Q: Which surface of the target does this minibinder cover? The target is the transcriptional repressor FabR from Shigella sonnei.

Target: MGIRAQQKEKTRRSLVEAAFSQLSAERSFASLSLREVAREAGIAPTSFYRHFRDVDELGLTMVDESGLMLRQLMRQARQRIAKGGSVIRTSVSTFMEFIGNNPNAFRLLLRERSGTSAAFRAAVAREIQHFIAELADYLELENHMPRAFTEAQAEAMVTIVFSAGAEALDVGVEQRRQLEERLVLQLRMISKGAYYWYRREQEKTAIIPGNVKDE

Starting binder: MTEAERTEAYKEFLRSARENVLAEAEREGGELSPIAQRQLSLLAYLLENPGSKPFQPNKAVLDALAARS

Co-folded model of the target and the binder:
Amino acid sequence: MGIRAQQKEKTRRSLVEAAFSQLSAERSFASLSLREVAREAGIAPTSFYRHFRDVDELGLTMVDESGLMLRQLMRQARQRIAKGGSVIRTSVSTFMEFIGNNPNAFRLLLRERSGTSAAFRAAVAREIQHFIAELADYLELENHMPRAFTEAQAEAMVTIVFSAGAEALDVGVEQRRQLEERLVLQLRMISKGAYYWYRREQEKTAIIPGNVKDE
Amino acid sequence: MTEAERTEAYKEFLRSARENVLAEAEREGGELSPIAQRQLSLLAYLLENPGSKPFQPNKAVLDALAARS
């Protein structure tokens, strides 16, 4: 990366960081002022347009980068951390720590998923589909289940995780810990239920004496 | 874990993310979309500037990555 490309990226990082710092439980992305973001980044407002066409492009960049990093974090949790323990518990703990360290990144994803901007809804939906697909890939390899089952299971799990994350944003440490335990239980129920239901469906289609089991 | 070990674990996290972006592009026909190009530019910057703050992995992820080195 050349010196001018590094300087341009450094300025983009400052703008993204400034925008995240302006978000809060009370302030959504729609309420951000270009002038406030530029001031926080230490950049003249006219220089903003050298990096982003408008504030919406900045916001879409923030969605993309939040999804990229969260997905990488979840991959590492599944592949590297969970080897000596529960994959579900480790993944939940990792996700809850991400929310604690990056609350405004998660707030952006939540708010814009159901927000008024079609472009932001589409961007967040794309990130959620990536989460679902990657979890389904993992489940397919781990449980030897066909894609139709792993995709349904992954969608249910991701939905519950995002719901628990939304709840976790505005609670203290002890309440967050209680949410973590509840989420682990719920995900284990889904995982066991999906595997059991798949095995029962296989027994129905395999018309062989002794394959039918009561569930 | 030392600061140097933490930095190297974070770089490993970033390199793995870069490999995943490239692998996704390969599955889609090999051309880098505008989004993928921006992601690679971000990751290249973070690898050269690992002290940048906005996307720090959990301590547990860093510890696991450091243990493999």

A: It covers a mostly helical face where hydrophobic side chains lie among charged and polar ones. All structures and outcomes here are model predictions, so experiments might show otherwise. Mutated residues always belong to the binder, and the partners they touch to the target. Each trial builds on the incumbent, the best design so far.

Q: What do L42K and N58L do?

A: Leu42, in helix 2, lies against target Arg13 and Glu65; Asn58, in helix 3, meets Leu73, Thr94 and Glu97. Computed binding goes down. Lys42 pairs with Glu65 but sits beside positive Arg13, and Leu58 loses a hydrogen bond to Thr94's backbone. Either could be costly.

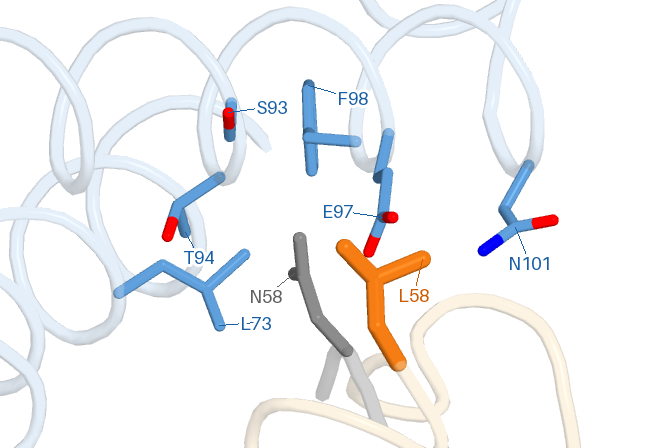
N58L near target Thr94 and Glu97, with the old side chain gray, the new orange and target residues blue. The close-ups each come from a single predicted structure, whose polar contacts are dashed; a bond that most other predictions lack is treated as absent in the text.

Q: And F13I, F55H and A60F?

A: Phe13, in helix 1, touches target Gln72, Leu73 and Gln76. In helix 3, Phe55 meets Phe20, Glu65, Ser66 and Met69, while Ala60 grazes Ile81. Predicted binding holds about level. Ile13 and His55 cover less, perhaps offset by Phe60 reaching Thr90, Ser93 and Thr94.

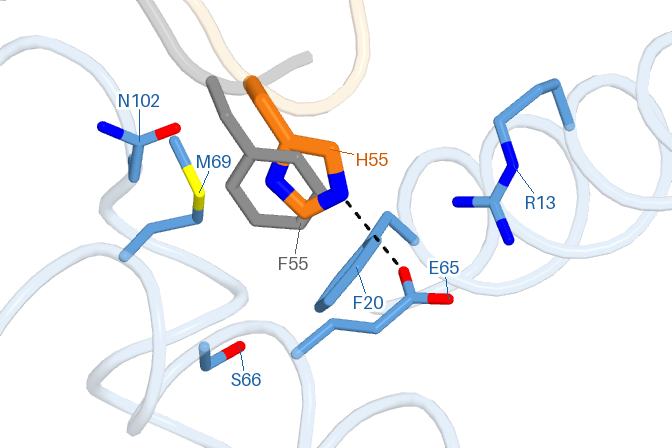
F55H beside target Phe20, Glu65 and Met69.

Q: What about N20D with E48R?

A: Asn20 hydrogen-bonds to target Gln72, and Glu48 to Gln6. The pair is predicted to bind worse. Asp20 gains a salt bridge to Arg75 and Arg48 one to Glu9, so the new contacts do not explain the loss.

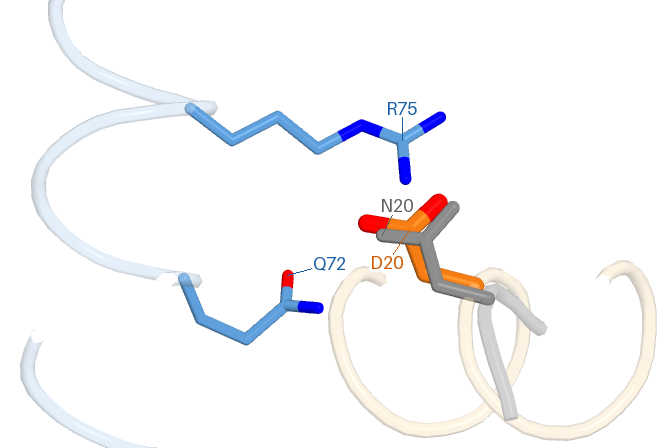
N20D beside target Gln72 and Arg75.

Q: How do S16Q, N20Q and E48L fare?

A: Ser16 and Asn20 both hydrogen-bond to target Gln72, and Glu48 to Gln6. The predicted loss is large, and the binder cannot be placed reliably. Disturbing these polar anchors together may be the cause.

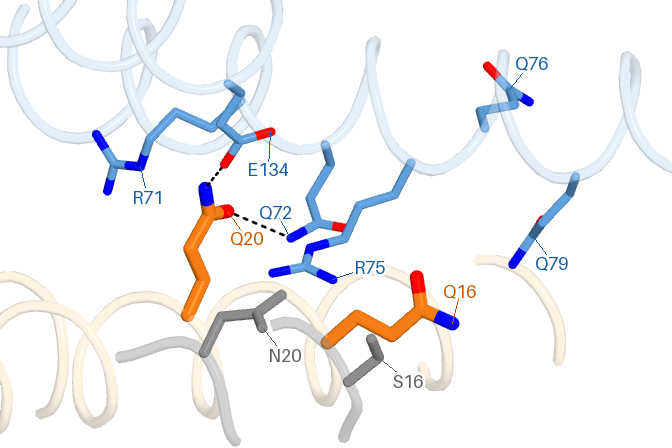
S16Q and N20Q near target Gln72, Arg75 and Gln76.

Q: What follows from F13D and Q39E?

A: Phe13 covers target Leu73, and Gln39 hydrogen-bonds to Asp64. Computed binding drops sharply, leaving no trustworthy pose. Plausibly, one new carboxylate is ill suited to a hydrophobic spot and the other repels Asp64.

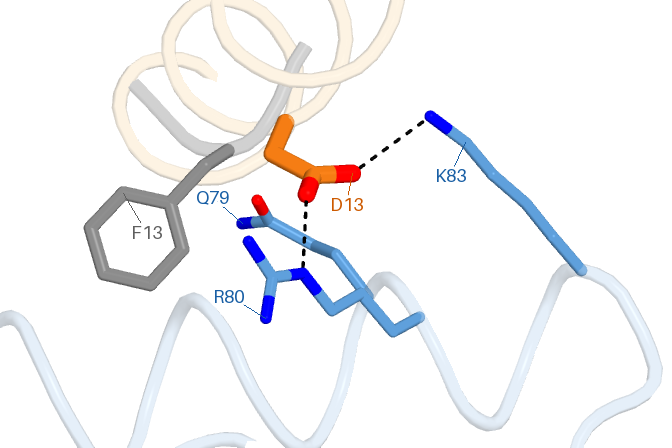
F13D near target Gln79, Arg80 and Lys83, with the old binder laid onto the new pose.

Q: And P54V with F55W?

A: Pro54 skims target Asn102, while Phe55 rests by Phe20 and Met69. There is little predicted change. Val54 meets Arg13 and Trp55 adds Asn102 and Ala105, but helix 3 loses Arg80, which may cancel any benefit.

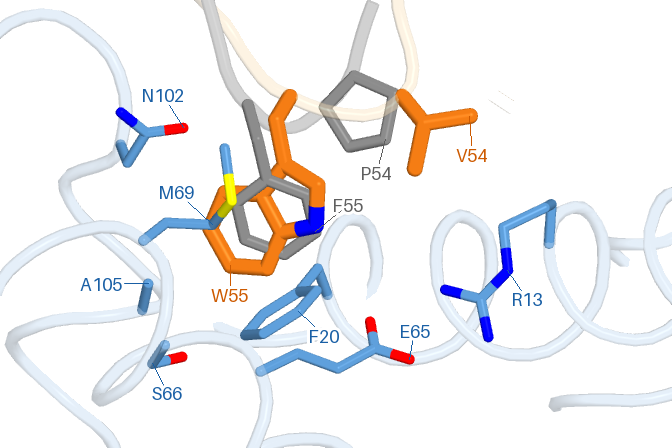
P54V and F55W among target Arg13, Phe20, Met69 and Asn102.

Q: What happens with A64D and L65Y?

A: Late in helix 3, Ala64 touches target Ile81 and Leu65 touches Arg80. The mutations are predicted to destabilize the complex. Asp64 now meets Arg80, and Tyr65 hydrogen-bonds to Gln76, perhaps a poor trade for nonpolar packing.

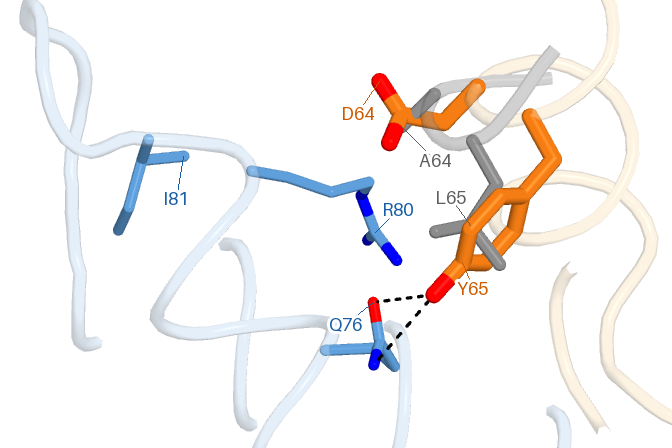
A64D and L65Y near target Gln76, Arg80 and Ile81.

Q: How about F13M and N20W?

A: Phe13 and Asn20 hold helix 1 against target Gln72 and its neighbors. This variant is predicted to bind far worse. The binder docks differently, with Met13 on Ile190, Ala194 and Trp197, and Trp20 on Lys192 and Tyr196, suggesting the pair fits the original site poorly.

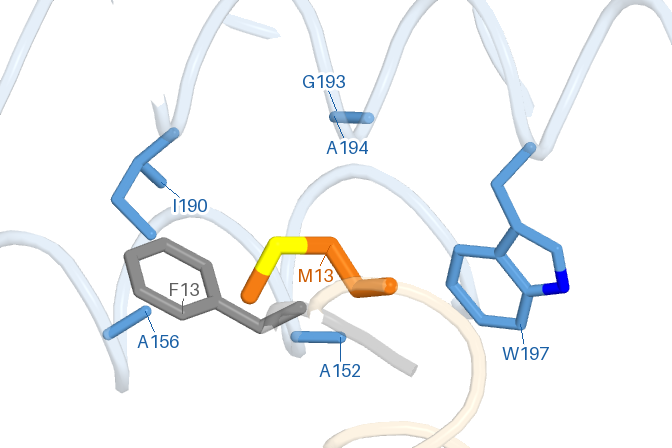
F13M near target Ile190, Ala194 and Trp197, with the old binder laid onto the new pose.

Q: What do the charge reversals E24R and R68E do?

A: Glu24, in helix 1, hardly reaches target His130; Arg68, in helix 3, lies against similarly charged Arg80. Computed binding goes up, making this the incumbent. Arg24 hydrogen-bonds to His130 and pairs with Glu134, despite nearby Arg71, while Glu68 pairs with Arg80. Better charge matching probably helps, though neither mutation is tested alone.

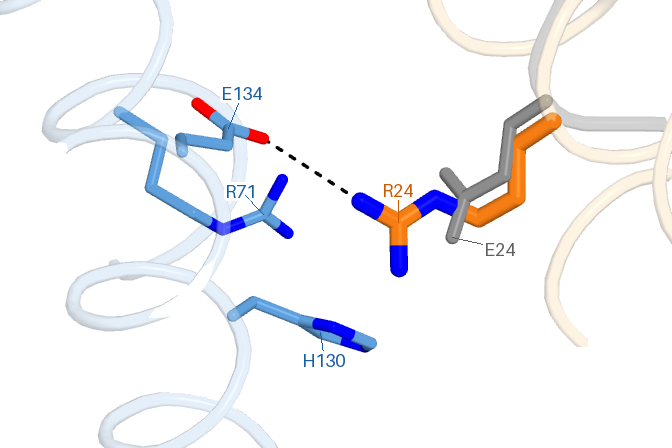
E24R among target Arg71, His130 and Glu134.

Q: And N20Q with V61L?

A: Asn20 now rests on target Arg75, and Val61 on Leu73. Predicted binding is about the same, so neither is kept. Leu61 adds Gln76 and Arg80, possibly balanced by binder Arg24 losing its salt bridge.

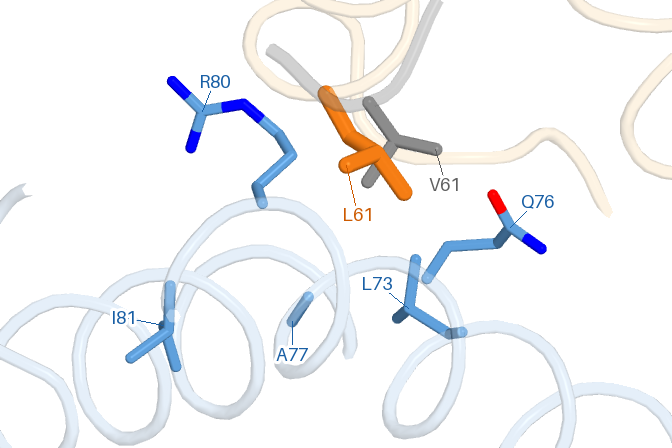
V61L near target Leu73, Gln76 and Arg80.

Q: What comes of L42F, Y45W and E68R?

A: Leu42 touches target Arg13 and Glu65, Tyr45 lies along residues from Met1 to Arg13, and Glu68 pairs with Arg80. The result is a predicted gain, and all three carry forward. Phe42 extends to Leu68 and Met69, while Trp45 covers Glu9, Lys10 and Arg13. The larger side chains seem to outweigh the surrendered salt bridge.

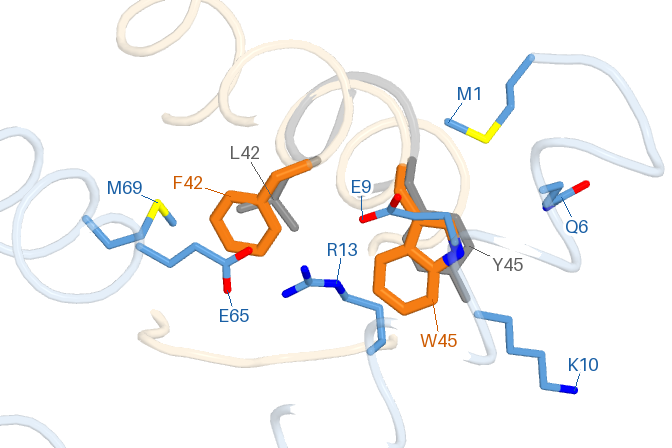
L42F and Y45W near target Glu9, Arg13, Glu65 and Met69.

Q: What about E3D, I35S and P57S?

A: Glu3 has no lasting partner, Ile35 brushes target Asp64, and Pro57 brushes Leu73. Computed binding scarcely moves, and the incumbent stays. Ser35 hydrogen-bonds to Asp64, but binder Gln39 stops doing so, perhaps an even exchange.

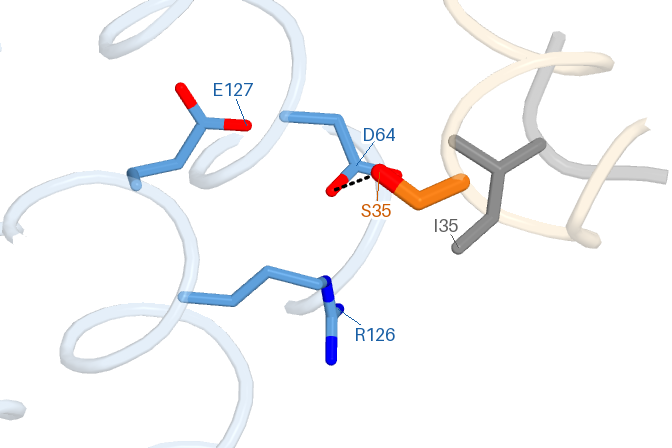
I35S near target Asp64, Arg126 and Glu127.

Q: And L62I with A66I?

A: Neither Leu62 nor Ala66, in helix 3, steadily touches the target. The variant is predicted to bind worse. The isoleucines find no steady partners either; packing on target His130 and Phe98 is lost elsewhere, for no clear reason.

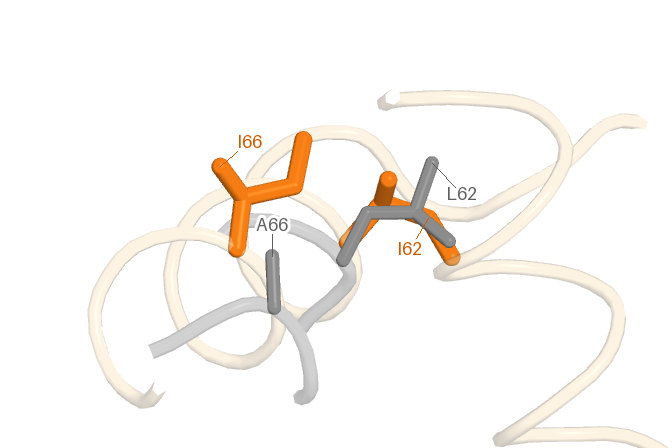
L62I and A66I, with no target residue close enough to draw.

Q: What does reverting through F42L and W45Y show?

A: Phe42 spans target Arg13, Glu65, Leu68 and Met69, and Trp45 covers Glu9, Lys10 and Arg13. Reversal brings a predicted loss. Leu42 no longer reaches Leu68 or Met69. With binder Arg68 unchanged, this supports Phe42 and Trp45 as a pair, without separating them.

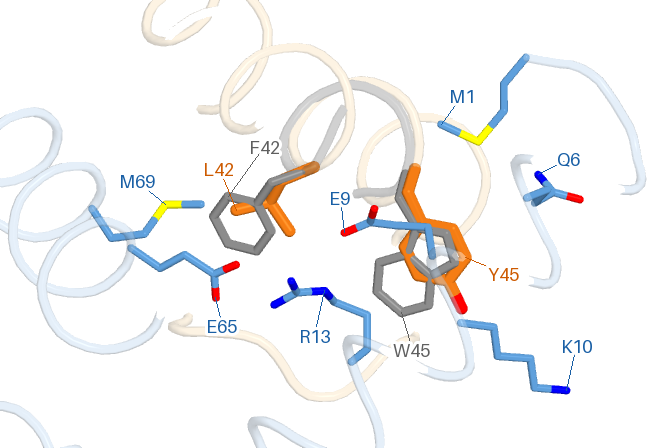
F42L and W45Y near target Glu9, Arg13, Glu65 and Met69.

Q: How do A17S and R24W fare?

A: Ala17 touches target Gln72, and Arg24 engages His130 and Glu134. The prediction is roughly a tie, so the incumbent stands. Ser17 hydrogen-bonds to Gln76. Trp24 lies on His130 and hydrogen-bonds to Glu134, apparently filling arginine's role.

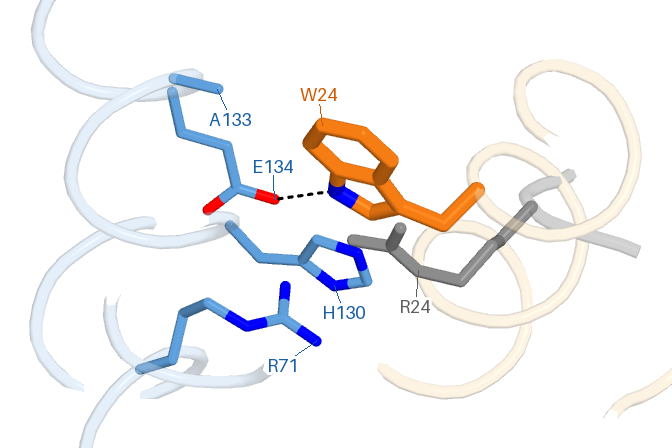
R24W beside target His130, Ala133 and Glu134.

Q: What happens when P57S and A66I come together?

A: Pro57 only grazes target Leu73, and Ala66 has no steady partner. The pair is predicted to stabilize the complex and joins the incumbent. The pose shifts: Ile66 reaches Arg80, Ser57 skims Asn101 and Asn102, and binder Ile35 settles on Asp64 and Arg126. Neither mutation brought a gain in its earlier combination, so the benefit may lie in this joint repositioning.

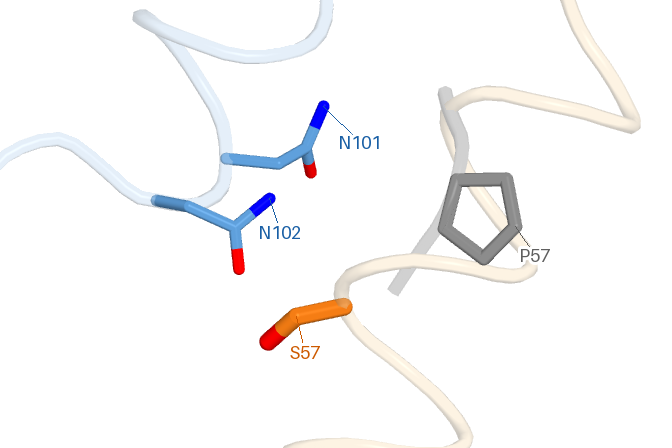
P57S near target Asn101 and Asn102, with the old binder laid onto the new pose.

Q: And S57P with I66V?

A: Ser57 lightly meets target Asn101 and Asn102, and Ile66 rests on Arg80. Computed binding goes down. The pose shifts again, Val66 has no steady contact, and binder Ile35 loses its packing, which fits the idea that these positions influence seating.

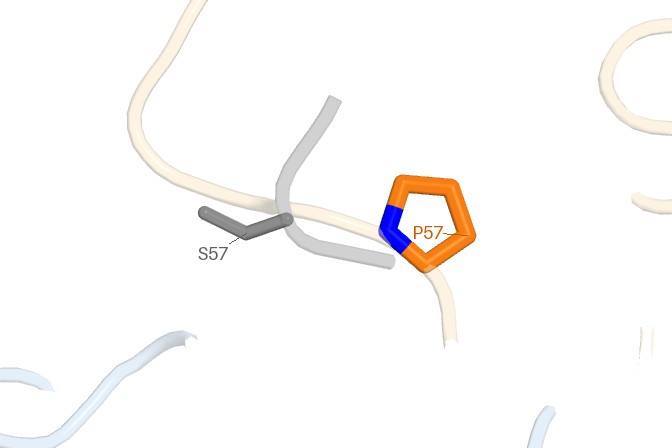
S57P, with the old binder laid onto the new pose and no target residue close enough to draw.

Q: What do V21F and R24N do?

A: In helix 1, Val21 just reaches target Leu68, and Arg24 hydrogen-bonds to His130. They are predicted to destabilize the complex greatly. Phe21 contacts Leu68, but Asn24 loses His130 and binder Asn20 loses its bond to Gln72. Crowding at 21 or insufficient reach at 24 could be responsible.

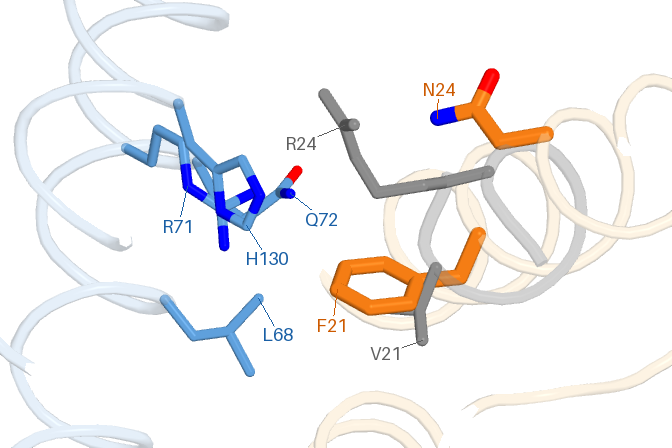
V21F and R24N near target Leu68, Gln72 and His130.

Q: How about K53N and V61T?

A: Lys53 brushes target Glu17; Val61 sits among Leu73, Glu97, Phe98 and Asn101. Predicted binding is essentially unchanged, and neither is kept. Asn53 has no steady partner, while Thr61 hydrogen-bonds to Asn101 and retains most packing, probably because it shares valine's shape.

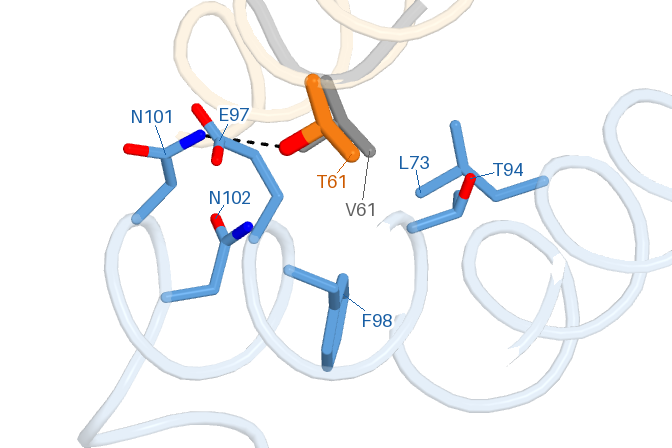
V61T among target Leu73, Glu97, Phe98 and Asn101.

Q: Which design is best overall?

A: The incumbent carrying E24R, L42F, Y45W, P57S and A66I, which has a confidently modelled interface and is predicted to bind far better than the start.

Final binder: MTEAERTEAYKEFLRSARENVLARAEREGGELSPIAQRQLSFLAWLLENPGSKPFQSNKAVLDALIARS

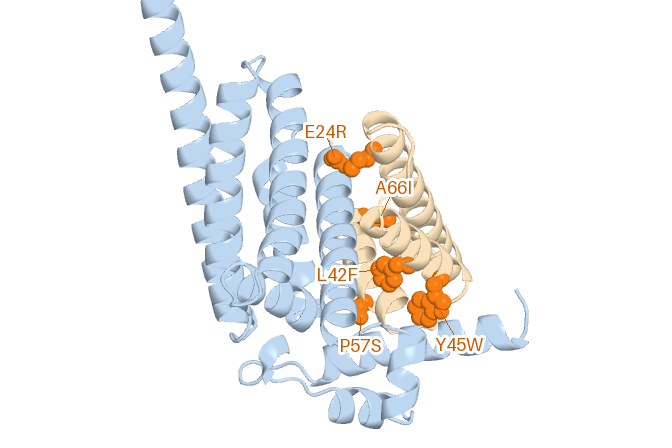
The final complex, with the target pale blue, the binder pale orange and side chains that differ from the start as orange spheres.

Q: What does this target want from a binder?

A: In helix 1, the predictions favor Phe13 over target Met69 and Leu73, compact polar Asn20 by Gln72 and Arg75, and a long side chain at 24, arginine or apparently tryptophan, reaching His130. In helix 2, they favor aromatic Phe42 and Trp45 around target Arg13, with neutral Gln39 by Asp64. In helix 3, they favor polar Asn58, a modest side chain at 61 against target Leu73, nonpolar Leu65 by Arg80, and Ser57 together with Ile66.

They disfavor combinations that put acids at binder positions 13 and 39, lysine at 42, or bulky rings at 20 or 21. Since the mutations come in groups, these single-position preferences remain inferences, and extra salt bridges alone do not guarantee a predicted gain.